Engineer: The target is a dinitrogenase iron-molybdenum cofactor biosynthesis domain-containing protein from Actinomycetota, with this sequence: MIVCVPVLPDGTVDPRWGRADRLAVADVEDGRVRSWEEHQVDWSVRHDEGSAARHHARVARFLLDHHVHDVVAHHVGEGMVRQLGIMKVVLHLGAEGDARAAVVRALASDTAPPGRPALLEGPADSDSTGVGPATPPTA

The starting design is a 70-residue minibinder: MKLYRATKEQVKEILKKYGLDIIYEDENMIIVDPDKSDEDFNELEVYNPETDSKFLVIAPLKEEDLEALQ

In silico complex, binder last:
Amino acid sequence: MIVCVPVLPDGTVDPRWGRADRLAVADVEDGRVRSWEEHQVDWSVRHDEGSAARHHARVARFLLDHHVHDVVAHHVGEGMVRQLGIMKVVLHLGAEGDARAAVVRALASDTAPPGRPALLEGPADSDSTGVGPATPPTA
Amino acid sequence: MKLYRATKEQVKEILKKYGLDIIYEDENMIIVDPDKSDEDFNELEVYNPETDSKFLVIAPLKEEDLEALQ
């Protein structure tokens, strides 16, 4: 499974997706990270180089180029959630702490208890509602 | 915002006319290469009367480009 997670220099999950500067692309199989490649993308700067729509296309290009199936992040803005959903990218929200551990944990929740998905804790539904913008309206 | 009606083929003809490259397309979305244009991108929602559904276009198209199809 090819997974993308935004990372901070200390190896933890960057709480932002659309303005992250560094993305890890990992191949995760059977709960193990088989490869881990980090890419400097500088989206904190590039996000503001044009419209939000242009940045959304830039993010899509990255995901397509790296064949990303899953995104693991703390939170993601509404426009990006919509776009990722249309592209059928599986989104795991609420990730925090050590990035490698967070990726393994997110994927294990989808697969580890095949007999328990009926408990309806739904991997994405329970924490995807109302992940609001990180900031209040600018005034 | 849902004032625009066009088929997928009509939108793709406009994109081809402008020399724009599609990097992603499915039944619900078209995304143009952000590295092949210096113009600002818009996110336009388009109603396709042939499929009775909407699709999203992320491209350097202006509302006037779609208005010409109305």

How does it sit?

Analyst: It lays strands and a loop against a mostly helical surface. Binder F41 and P34 cover the target's A53, R54, A57 and R58, while binder I23, Y24 and M29 reach the target's R61, L64, Q83, I86 and M87. Acidic binder residues pair with the target's R61, R82 and K88. All structures and binding changes here are computed predictions, not measurements.

Engineer: The first step makes the binder substitutions D33H and F41S. D33 forms a salt bridge with target R61, and F41 lies against target A53, R54 and A57. How does affinity compare?

Analyst: It is predicted to be lower. H33 keeps a hydrogen bond to R61, but both its salt bridge and binder D35's disappear, and S41 falls short of A57. Lost charge pairing or lost nonpolar cover could be responsible.

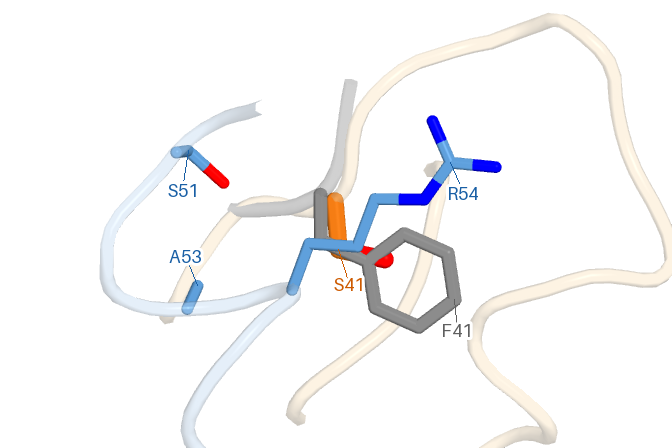
F41S near target S51, A53 and R54, with the old binder overlaid on the new pose, the old side chain gray, the new orange and target residues blue. In every panel, a dashed line is a polar contact in that particular model; the discussion ignores those that don't recur across predictions.

Engineer: Back on the starting design, take I31V with E45P. I31 touches target A57, and E45 pairs with target R82. Is that worth synthesizing for tighter binding?

Analyst: No, it is predicted to bind worse. V31 still touches A57, but P45 has no steady contact. Proline removes the charge and may disturb its strand, though the smaller valine could also contribute.

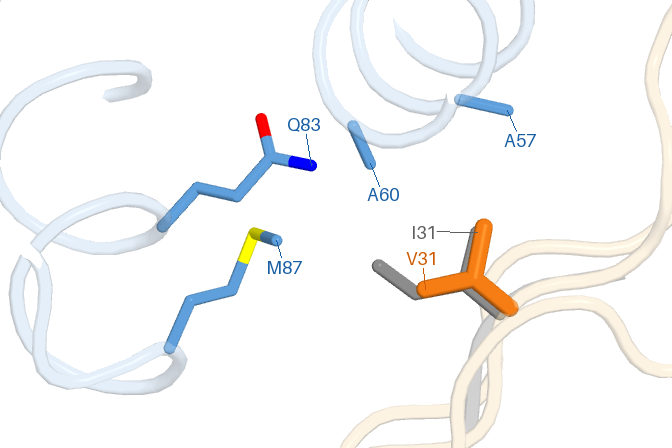
I31V with target A57, A60, Q83 and M87.

Engineer: P34 rests on target A57 and R58, with a backbone hydrogen bond to R54. Does P34A with F41M compromise binding?

Analyst: Yes, in the prediction it does. The backbone hydrogen bonds survive, but neither new residue reaches A57, and A34 also leaves R58. The two rings probably fit this patch more closely.

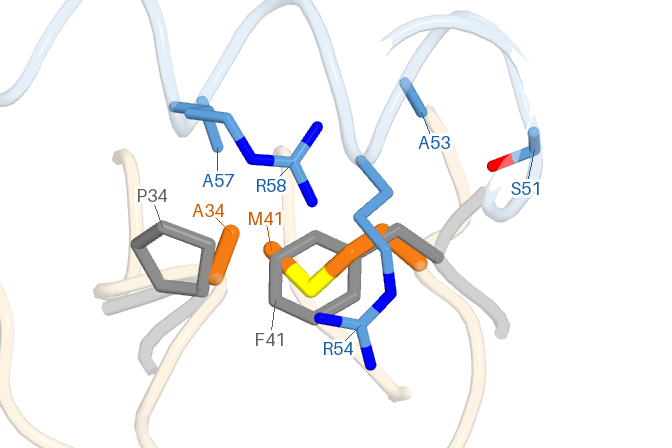
P34A and F41M with target A53, R54, A57 and R58.

Engineer: Imagine P34V and F41Y at those same positions around target A57. Where does affinity land?

Analyst: Below the starting design, by prediction. Both residues keep the original partners, so the contacts don't explain it. Proline's rigidity may matter, or tyrosine's hydroxyl may be poorly accommodated.

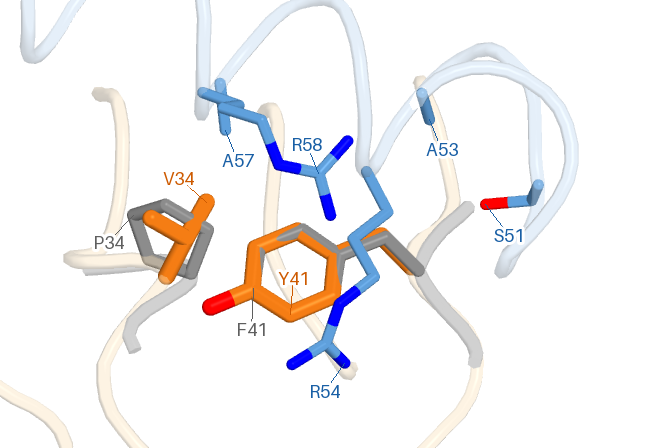
P34V and F41Y with target A53, R54, A57 and R58.

Engineer: What about P34E with F41W, again replacing the rings beside target R54 and A57? Is it worth making?

Analyst: No, weaker binding is expected. E34 gains salt bridges to target R46, R54 and R58, while W41 loses the backbone hydrogen bond F41 made to target S51. Exposed charge pairs may not repay a more flexible loop or a bulkier ring.

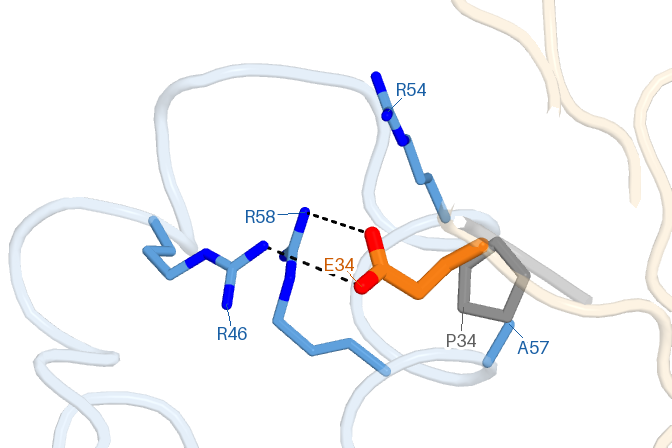
P34E with target R46, R54, A57 and R58.

Engineer: Next come E45Y and I58P. E45 pairs with target R82, and binder I58 touches target A53. Does binding suffer?

Analyst: The prediction says it does. Y45 trades the salt bridge for contact with target I86, P58 shifts to target A57, and binder D35 loses target R61. Proline in a strand may distort the sheet, but its effect can't be separated from the lost charge.

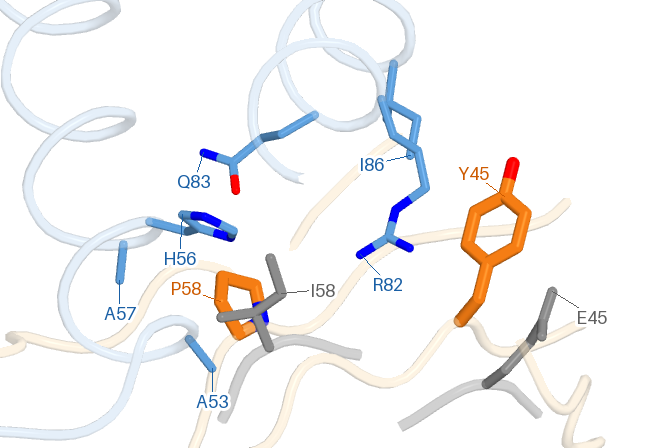
E45Y and I58P with target A53, A57, R82 and I86.

Engineer: How does affinity compare with E45D alone, shortening the partner of target R82?

Analyst: Predicted affinity is roughly unchanged. D45 still forms the salt bridge, suggesting that either acid can do the job.

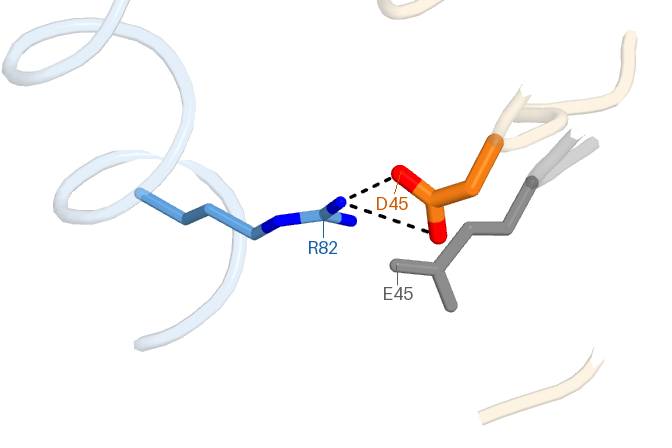
E45D with target R82.

Engineer: Consider D35P with E39Q. D35 pairs with target R61, and E39 only grazes target R54. Is this one to synthesize?

Analyst: No, it is predicted to bind far worse, with no reliable pose from which to read contacts. Two negative charges vanish beside an arginine-rich surface, and proline may reshape the loop. Either could matter.

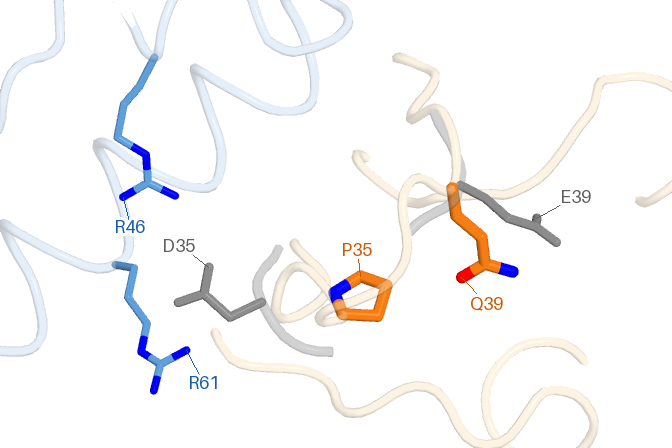
D35P and E39Q overlaid on the earlier design's pose, with target R46 and R61.

Engineer: N28 brushes target I86, and S37 has a backbone hydrogen bond with target R54. Does N28I with S37D compromise anything?

Analyst: No, predicted binding matches the starting design. I28 settles against I86 and D37 retains the hydrogen bond, which plausibly depends little on the side chain. The added contact brings no evident gain.

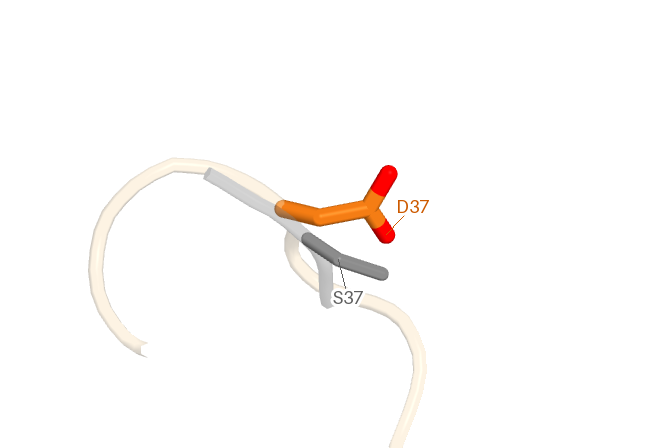
S37D, with no target residue close enough to draw.

Engineer: Now picture N28Y with S53I. N28 has that light contact with target I86, and binder S53 has no steady partner. What happens to affinity?

Analyst: It is predicted to rise, making this the best design so far. Y28 only skims I86 and I53 has no steady contact, but binder I23 gains target L64 and binder M29 gains target M87. The benefit may be indirect, perhaps because isoleucine suits a strand, though neither substitution is isolated.

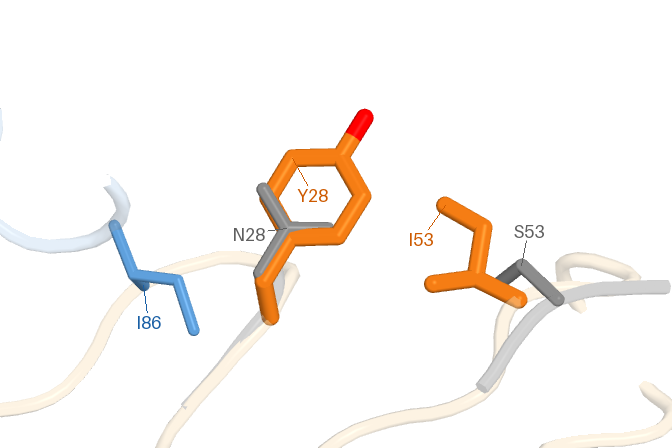
N28Y and S53I with target I86.

Engineer: Carrying both forward, take F41I alone, replacing the ring on target A53, R54 and A57. Is it worth synthesizing?

Analyst: No, predicted binding falls sharply. I41 keeps A53, R54 and the backbone bond to target S51, but misses A57. Hydrophobicity alone seems insufficient, and phenylalanine's reach and flat shape probably both count.

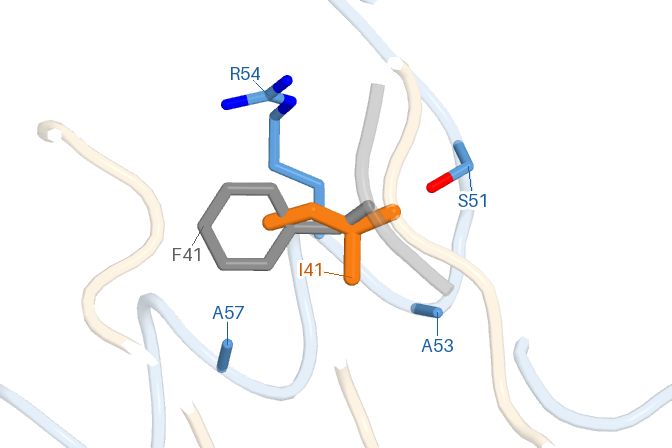
F41I with target S51, A53, R54 and A57.

Engineer: In the best design so far, Y24 lies against target L64 and M87, and D26 now only grazes target I86 and K88. Does Y24F with D26N compromise binding?

Analyst: No, it is a predicted improvement, and both substitutions stay. F24 keeps the same partners, and N26 hydrogen-bonds to the backbone of I86. Dropping a hydroxyl may suit that nonpolar patch, and asparagine can donate a hydrogen bond where aspartate cannot. The credit could belong to either.

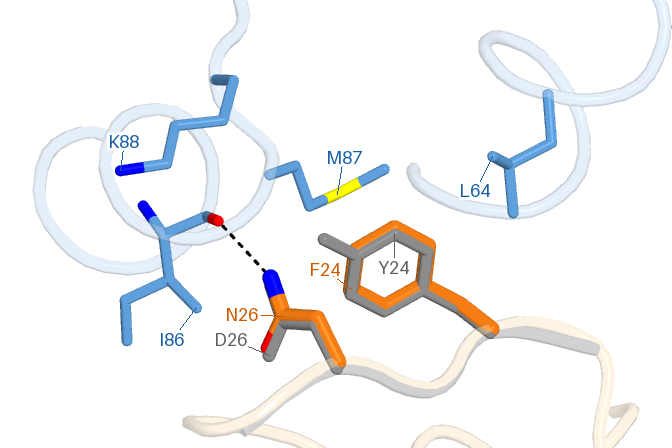
Y24F and D26N with target L64, I86, M87 and K88.

Engineer: On that design, imagine F41D with E45D, changing the ring over target A57 and the partner of target R82. How does affinity compare?

Analyst: It is predicted to be much lower. D41 misses A57, D45 hardly reaches R82, and binder M29 and L56 lose target M87 and R82, respectively. Since E45D alone was neutral earlier, replacing the ring with a small charged group is the likelier cause.

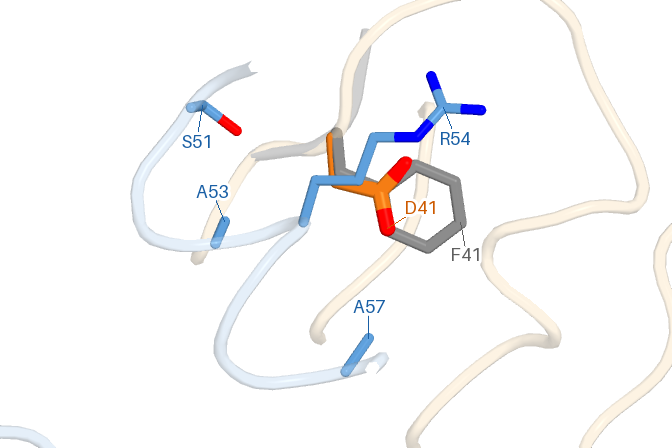
F41D with target S51, A53, R54 and A57, the old binder overlaid on the new pose.

Engineer: N42 makes only glancing contact with target A53. Is N42H worth making?

Analyst: Probably not, as predicted binding is about the same. H42 is equally peripheral, so this position seems to contribute little.

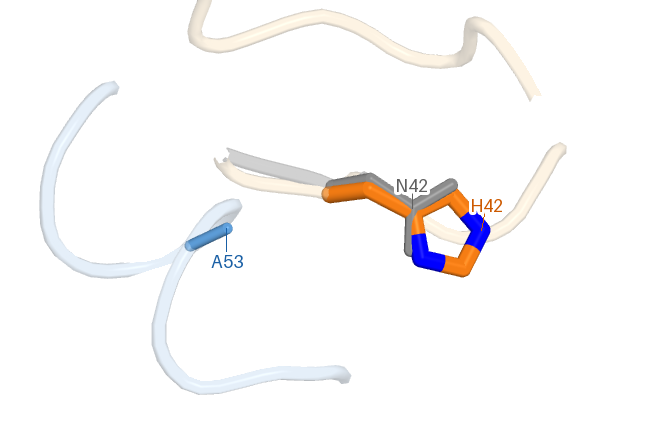
N42H with target A53.

Engineer: I23 sits against target R61 and L64. Does I23D hurt binding?

Analyst: Yes, severely in the prediction, and no dependable pose emerges. Although R61 is positive, isoleucine probably uses its hydrocarbon stem along with L64. Aspartate would put a charge into that nonpolar contact.

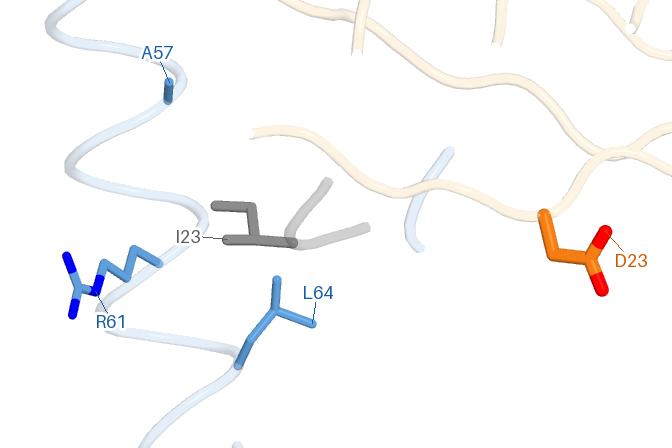
I23D overlaid on the earlier design's pose, with target A57, R61 and L64.

Engineer: Binder M1 has no steady target contact. How does M1G compare?

Analyst: Predicted affinity is higher, so it becomes the best design so far. G1 has no steady partner either, and the contacts leave the gain unexplained.

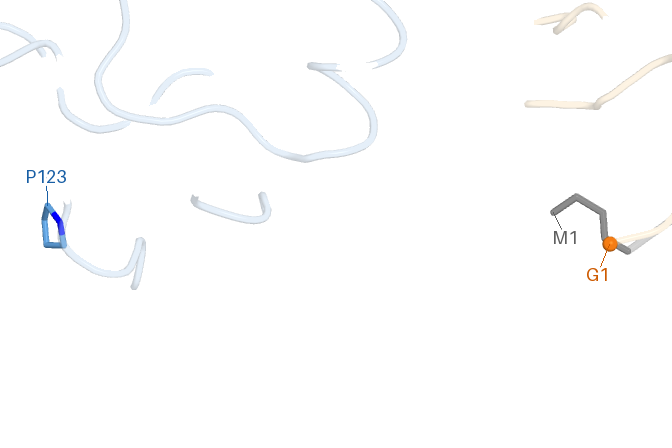
M1G with target P123.

Engineer: Keeping that, consider D40E with E45D. Here D40 hydrogen-bonds to the side chain and backbone of target S51, and E45 pairs with target R82. Is it worth synthesizing?

Analyst: Probably not, since binding is expected to stay level. E40 only skims target S51 and R54, D45 holds the salt bridge, and binder E43 gains target A53 and H56. Those gains may offset the lost hydrogen bonds, or the bonds may matter little.

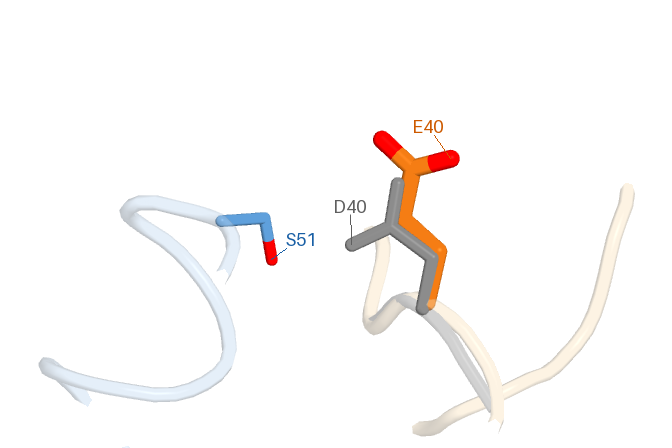
D40E with target S51, the old binder overlaid on the new pose.

Engineer: Which design comes out best overall?

Analyst: The one carrying M1G, Y24F, D26N, N28Y and S53I. It has a confidently modelled interface and is predicted to bind far better than the start. Its sequence is: GKLYRATKEQVKEILKKYGLDIIFENEYMIIVDPDKSDEDFNELEVYNPETDIKFLVIAPLKEEDLEALQ

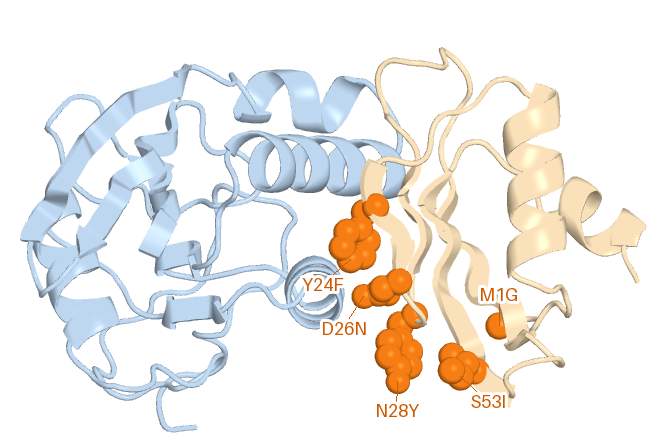
The final complex, with the target pale blue, the binder pale orange and side chains that differ from the start as orange spheres.

Engineer: So what does this target want from a binder?

Analyst: The predictions favor phenylalanine at binder position 41, spanning target A53, R54 and A57, with proline nearby at 34, although P34 was never changed alone. They also favor nonpolar I23, F24 and M29 against the target's L64, I86 and M87, with N26 bonding to the I86 backbone. Acids at binder 33 and 35 suit target R61, and either acid at 45 suits target R82. Y28 with I53, and G1, are favored for less certain reasons.

The predictions argue most clearly against aspartate at 23 and isoleucine or aspartate at 41. More tentatively, since these came in paired substitutions, they discourage new prolines at 35, 45 or 58 and removing the acids that face the target's arginines.